User: A phenylalanine on one of the target's strands sits between the binder's third and fourth helices. The target is the OmpA-like transmembrane domain-containing protein of Moritella sp., and the binder is an 80-residue minibinder.

Target: MKKYLIGLLILSFPLSGISAEQVKSSIAAEQIENTISQNYYSLGVSYLDPVALNASFATTGGYILLGHQFAPAWLDNSDFSIAAESKLSFGLKGEQHIDDYNSGYVIREGKLTYAASLVIKLNYAINDTFTVYATSGIDHFAWQYQLQDQNSVYNNMTFEDSNTAVAWGFGLDYQLTDIAITTEVNALGFNLGLRKTF

Starting binder: SSFFDELIERADNKDLTLEEKVKVLVEEFEKHGPSIDEGHTGVMLLADIAYKDNGLTKEEAQKLFRKAMRAHRKYLKERQ

A model of the two together, with the target as the first chain:
């Protein structure tokens, strides 16, 4: 019964091909009502070094995230789940380099200032404690460089740019109680944080 | 570094146009093969020099920086 109900939901996912009335009037309707779609948030720290920049200016920062877990019947009784996530990342401390030349030196500081990400997330629950996941979507990120000479005589110019790139990621959740520790390696870098359902 | 010294020597010339300064930068990339970090510093120095020499607004210097950064990424990609 549930195997066929999962198949019916999959067929209706792109088009709403199965009437809501039929689903509602069956045992699948009861299962859909008992399946929990849920919201969650995550907060954490980030080590940002976007692959798309091919650049050597890692940034320490943080992120906030809102997610929504879907509860389609076609995943009922499966260890898989699907979510959508929106994440804002922000840089706090960039990377400095000192470059020497005959008449002096400059200090260059590079920093990812912010990123916005929208992804679809596929989770696989290994057990009640560990879940692994993969993400795909879109990243938009902004970054800057600041140049300082040794005497601050010439300029304190800040140069900025932004990029949009394909988002991808892989992660692990470790469930404690009602909070999970979440860690992720992705196109923008590495994240470590806490996730909570609400 | 000889990359920075030669870049500054050639590009710090108020008689050069923006295009001529960018050409200098690209030629110095090809000549010295700077690291990614050195290349980024070179782009910033070029934009800073042009800001002063060519009387750019901050917005114009920003555009020049983005253009030079794209040229640098192209250079790096072609060497991989």
């Amino acid at each position: 019964m549930k195997k066929y109900l999962i198949g019916l939901l999959i067929l209706s996912f792109p088009l709403s091909g199965i009437s809501a009335e039929q689903v509602k009037s069956s045992i699948a309707a009861e299962q859909i009502e008992n399946t929990i779609s849920q919201n969650y948030y995550s907060l954490g720290v980030s080590y940002l070094d976007p692959v798309a920049l091919n650049a050597s200016f890692a940034t320490t920062g943080g992120y906030i995230l809102l997610g929504h877990q879907f509860a389609p019947a076609w995943l009922d009784n499966s260890d898989f789940s699907i979510a959508a996530e929106s994440k804002l990342s922000f840089g706090l401390k960039g990377e400095q380099h000192i470059d020497d030349y005959n008449s002096g030196y400059v200090i260059r500081e590079g920093k990812l200032t912010y990123a916005a990400s929208l992804v679809i997330k596929l989770n696989y629950a290994i057990n009640d404690t560990f879940t692994v996941y993969a993400t795909s979507g879109i990243d938009h990120f902004a970054w800057q460089y600041q140049l300082q000479d040794q005497n601050s005589v010439y300029n304190n110019m800040t140069f900025e740019d932004s990029n949009t790139a394909v988002a991808w990621g892989f992660g692990l959740d470790y469930q404690l109680t009602d909070i999970a520790i979440t860690t992720e390696v992705n196109a923008l870098g590495f994240n470590l944080g806490l996730r909570k359902t609400f | 570094s000889s990359f920075f010294d030669e870049l500054i020597e050639r590009a710090d010339n108020k008689d050069l146009t923006l295009e001529e300064k960018v050409k200098v930068l690209v030629e110095e990339f090809e000549k010295h093969g700077p690291s990614i970090d050195e290349g980024h510093t070179g782009v910033m120095l070029l934009a800073d020099i042009a800001y002063k020499d060519n009387g750019l607004t901050k917005e114009e210097a920003q555009k020049l920086f983005r253009k030079a950064m794209r040229a640098h990424r192209k250079y790096l990609k072609e060497r991989q």

Advisor: That phenylalanine is target F159, near W143 and Y145. All structures and binding effects here are computed predictions, not measurements.

User: Each trial substitutes binder residues in the best design so far. What do D37Y and Q62A do?

Advisor: D37, in helix 3, touches target S56 and H97 and forms a salt bridge with R108. Q62, in helix 4, touches target F159 and hydrogen-bonds to the E160 backbone. Predicted binding is greatly reduced, and no reliable pose emerges. Losing both polar anchors may be too much.

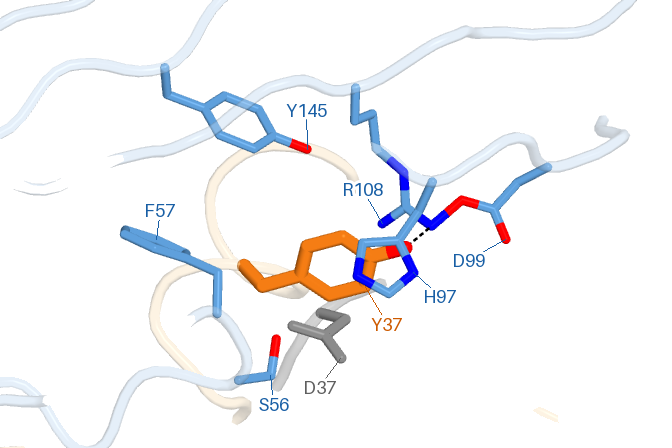
D37Y near target S56, H97 and R108, with the old side chain gray, the new one orange and target residues blue. In every panel, a dashed line is a polar contact in that particular model; the text counts only contacts that most of the models share.

User: What about D5V with A47I?

Advisor: D5, in helix 1, lies against target Y101 and hydrogen-bonds to N102, while A47, in helix 3, touches target F159. The predicted effect is negative, with the placement uncertain. Valine cannot make those hydrogen bonds, and isoleucine may crowd F159.

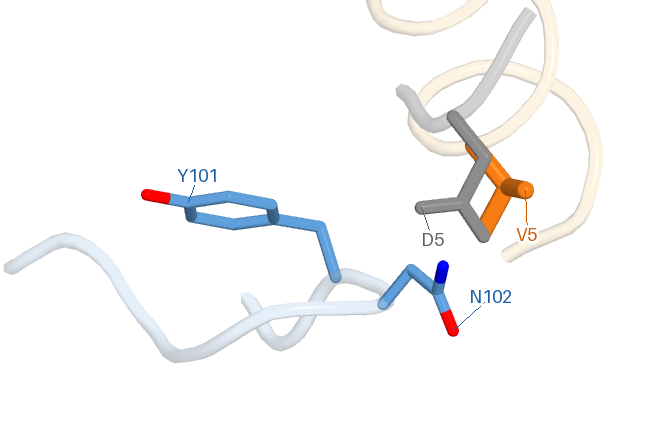
D5V beside target Y101 and N102.

User: And F4Q with Q80N?

Advisor: F4, in helix 1, rests on target D99 and Y101, whereas terminal Q80 has no lasting contact. The variant is a far poorer predicted binder and has no dependable pose. Losing the aromatic packing is the likelier cause.

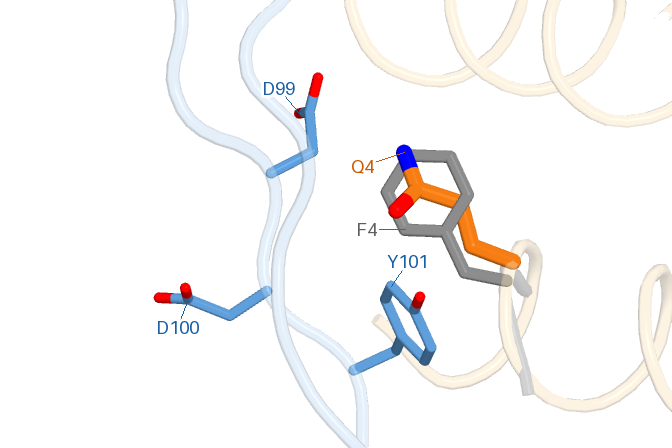
F4Q overlaid on the earlier pose, near target D99 and Y101.

User: How do K52Y and F65V fare?

Advisor: K52, in helix 3, grazes target V153, Y154 and N155. F65, in helix 4, nestles among target W143, Y145 and F159. This design is predicted to bind much more weakly, in no clear orientation. Valine probably underfills that aromatic cluster, though K52Y may contribute.

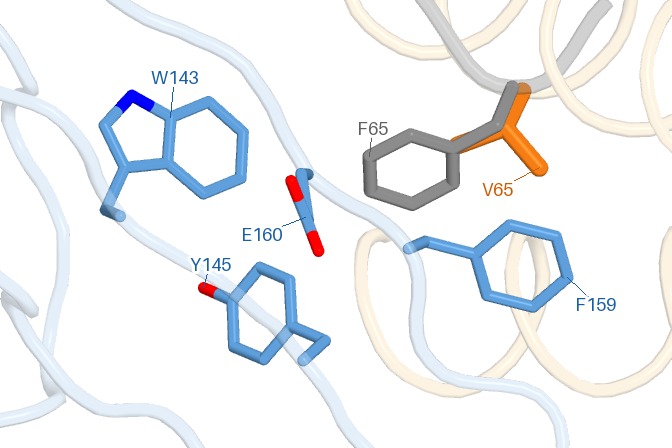
F65V overlaid on the earlier pose, among target W143, Y145 and F159.

User: What happens with A47S and Q62L?

Advisor: Both original residues touch target F159, and Q62 also bonds to the E160 backbone. The pair is inferior by the score. The binder shifts, putting S47 against target Y154 and L62 against M157, perhaps because leucine cannot hold the backbone hydrogen bond.

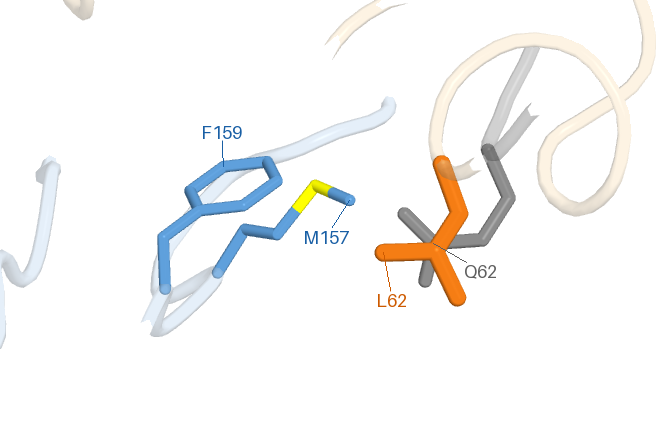
Q62L near target M157 and F159, with the old binder overlaid on the new pose.

User: Take D5L with Y51R.

Advisor: D5 bonds to target N102, and Y51, in helix 3, lies against target N155 and M157. The predicted effect is strongly negative, leaving no trustworthy pose. Either the lost hydrogen bonds or the lost ring could explain it.

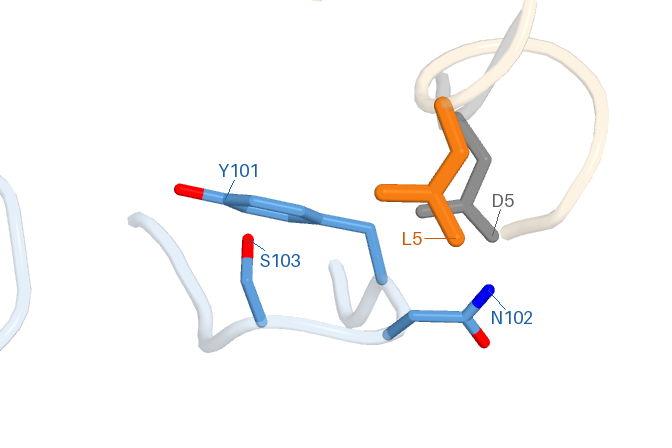
D5L overlaid on the earlier pose, near target Y101, N102 and S103.

User: And Y51R with Q62A?

Advisor: Y51 covers target M157, and Q62 holds the target's E160 backbone. Predicted binding is sharply reduced, and the pose is unresolved. Removing both may loosen the grip along this stretch.

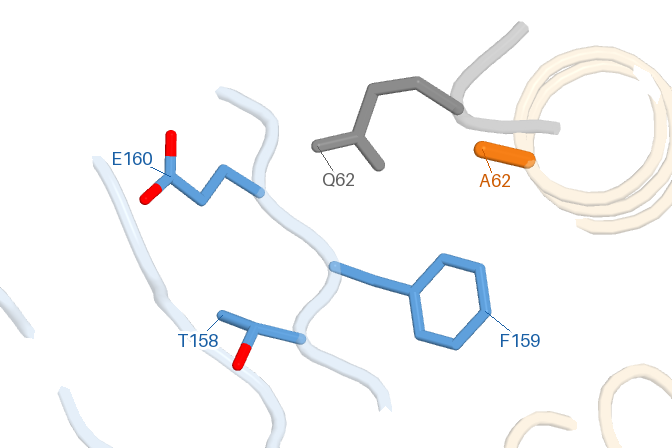
Q62A beside target T158, F159 and E160.

User: What do M44A and Q62N do?

Advisor: M44, in helix 3, reaches target R108, Y145, Q146, L147 and F159, while Q62 bonds to the E160 backbone. The variant is predicted to bind more tightly and becomes the best design so far. A44 still touches target Y145, L147 and F159, and N62 keeps the backbone bond. Binder T41 gains hydrogen bonds to target Y145 as binder H40 loses its own. Smaller side chains may let the helices settle closer, though neither substitution is tested alone.

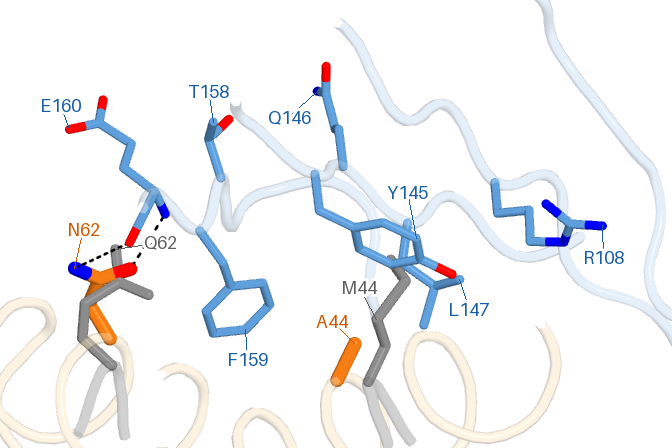
M44A and Q62N near target Y145, L147, F159 and E160.

User: From there, what about F4Y with F65V?

Advisor: F4 meets target D99 and Y101, and F65 fills the target's aromatic cluster. The result is far inferior by the score, without a credible pose. F65V again accompanies a large loss, so the added hydroxyl at position 4 may not be responsible.

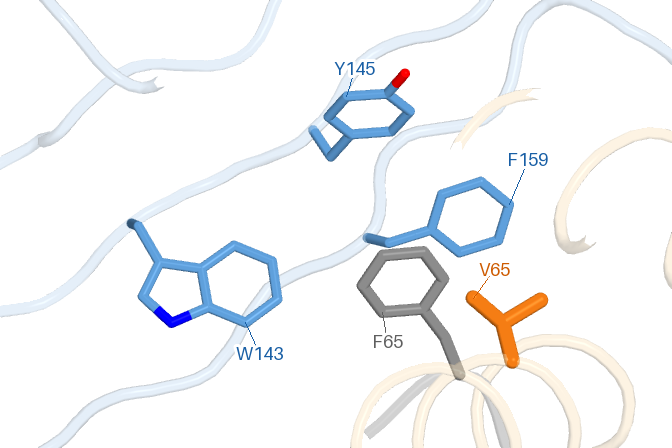
F65V among target W143, Y145 and F159.

User: And D37Q with D48S?

Advisor: D37 now touches target A55, bonds to S56 and pairs with R108. D48, in helix 3, only brushes target Y154 and M157. Predicted binding is improved, and both substitutions carry forward. Q37 gives up the salt bridge but keeps its R108 contact and its bond to the S56 backbone. S48 and binder I49 settle against target Y154, suggesting that a small, neutral serine lets that loop approach.

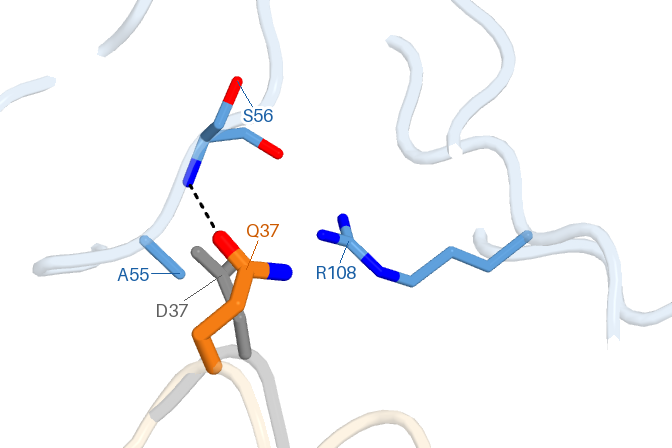
D37Q near target A55, S56 and R108.

User: What comes of A47S, I49M and R73D?

Advisor: In helix 3, A47 touches target F159 and I49 touches Y154. R73, in helix 4, bonds to the backbone of target L53. The predicted effect is positive, making this the best design so far. S47 and M49 keep the same partners, while D73 only skims target L53 and N54. Binder I8 now reaches target Y154, and binder H40 trades target F57 for a bond to S56. A subtle repositioning may help, but no single substitution can be credited.

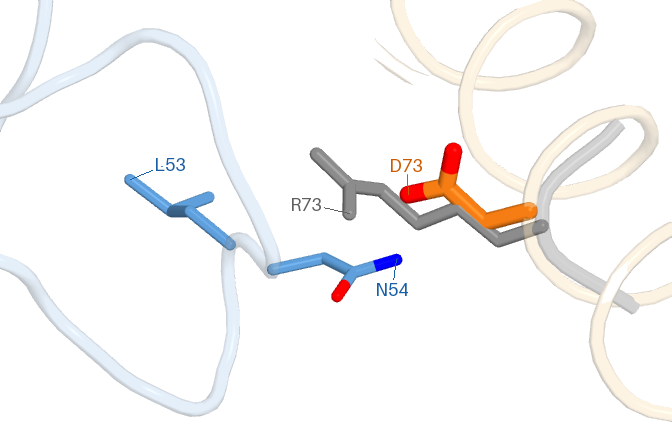
R73D near target L53 and N54, with the old binder overlaid on the new pose.

User: How about I36E with S47A?

Advisor: I36, in helix 3, rests on target N54, and S47 on F159. This is a poorer predicted binder. Both contacts persist, while binder H40 loses its packing against target S56 and bonds to N54. The contacts offer no clear explanation.

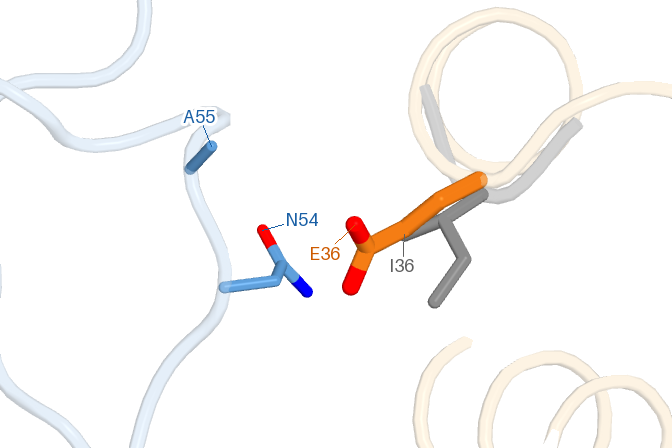
I36E beside target N54 and A55.

User: And D5S with F65I?

Advisor: D5 hydrogen-bonds to target N102 and S103, and F65 sits among W143, Y145 and F159. Predicted binding is heavily reduced, with no convincing pose. Serine may be too short for that network, and isoleucine lacks the ring's broad face.

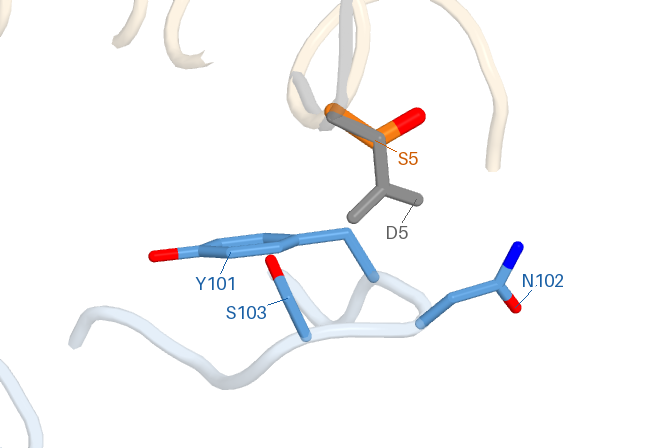
D5S overlaid on the earlier pose, near target Y101, N102 and S103.

User: What do I36E and H40N do?

Advisor: I36 touches target N54. H40, in helix 3, lies against target A55, S56 and Y145 and bonds to S56. The pair is far inferior by the score. E36 bonds to the target's A55 backbone and N40 to N54 and S56, but binder I8 and S48 lose target Y154. The new polar bonds apparently cannot compensate.

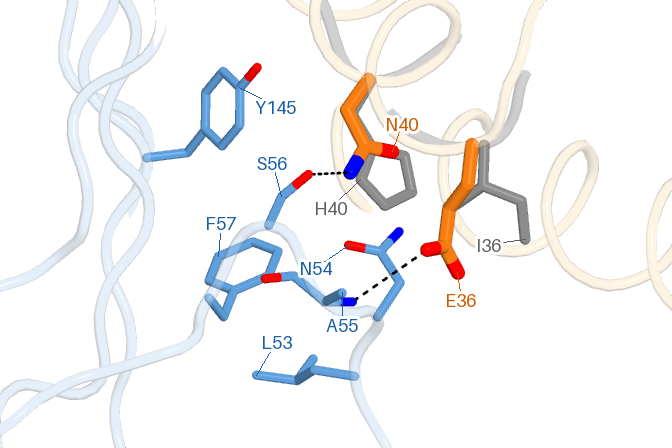
H40N and I36E near target N54, A55, S56 and Y145.

User: And I36E, M49I and M69F?

Advisor: I36 meets target N54, M49 meets Y154, and M69, in helix 4, meets F57 and W143. The variant is predicted to bind far more weakly. Each replacement keeps those partners, but binder D12 loses its packing on target Y154 and binder S48 its bond to that residue's backbone. A looser hold on this loop may be the cost.

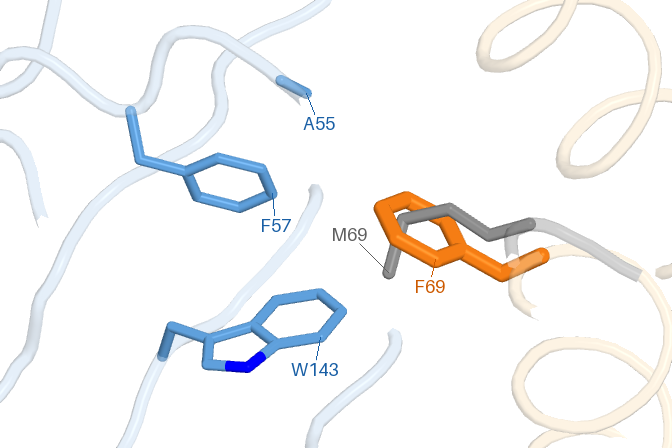
M69F near target A55, F57 and W143.

User: What about I36E, Y51V and R66L?

Advisor: I36 touches target N54, Y51 covers N156 and M157, and R66, in helix 4, forms a salt bridge with D161. The predicted effect is strongly negative. E36 stays on N54, V51 retains only M157, and L66 touches W143 and D161 without pairing charges. The lost salt bridge and ring are plausible causes, alongside weakened contact with target Y154.

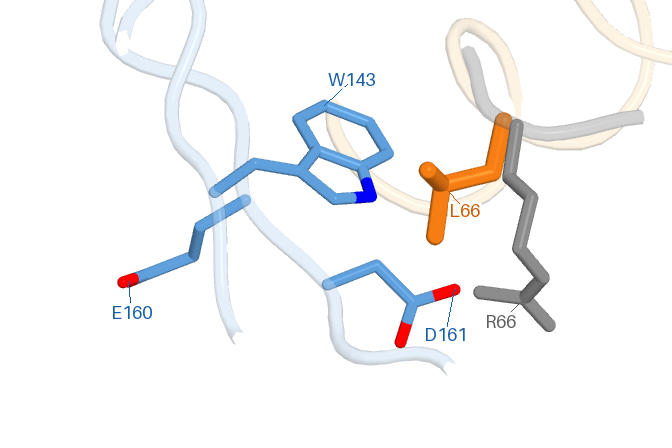
R66L near target W143, E160 and D161.

User: And D12A, K52R and A61V?

Advisor: D12, in a binder loop, hydrogen-bonds to target Y154. K52 touches target V153, and A61, in helix 4, touches M157. Predicted binding is reduced. A12 touches Y154 without the bond, R52 adds Y154 contact, and V61 stays on M157. Binder I8 and L45 lose Y154, suggesting that the tyrosine is less well enclosed.

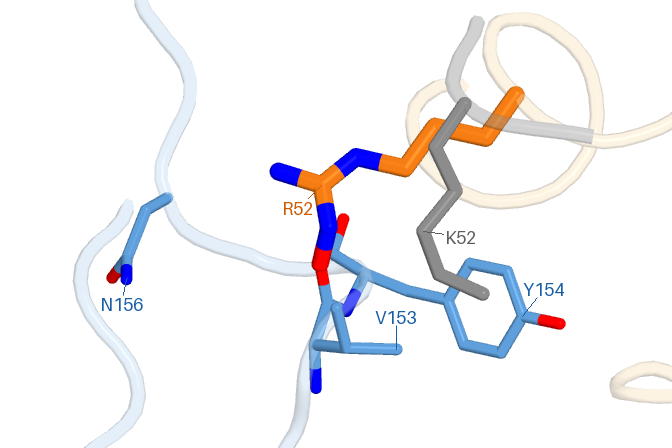
K52R near target V153, Y154 and N156.

User: Which design is best overall, and what does this target want?

Advisor: The best carries D37Q, M44A, A47S, D48S, I49M, Q62N and R73D. It is a far better predicted binder than the start, with a confidently modelled interface.

Final binder: SSFFDELIERADNKDLTLEEKVKVLVEEFEKHGPSIQEGHTGVALLSSMAYKDNGLTKEEANKLFRKAMRAHDKYLKERQ

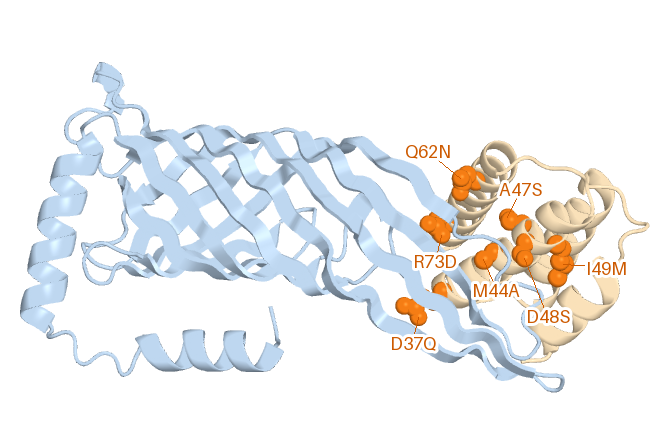
The final complex, with the target pale blue, the binder pale orange and side chains that differ from the start as orange spheres.

Although the substitutions come in groups, the predictions favor an aromatic F65 against target W143, Y145 and F159, with small residues at binder positions 44 and 47. They favor enclosing target Y154 with binder I8, L45 and M49, plus hydrogen bonds from D12 and S48.

Around that core, they favor binder F4 on target Y101, D5 bonding to N102 and S103, neutral Q37 beside R108, H40 at S56 and Y51 on M157. Binder position 62 suits an amide that bonds to the target's E160 backbone, and position 66 an arginine facing D161.

They disfavor combinations that replace the binder's rings at 4, 51 or 65, remove D5, put glutamate at 36, strip the amide from 62 or loosen the hold on target Y154.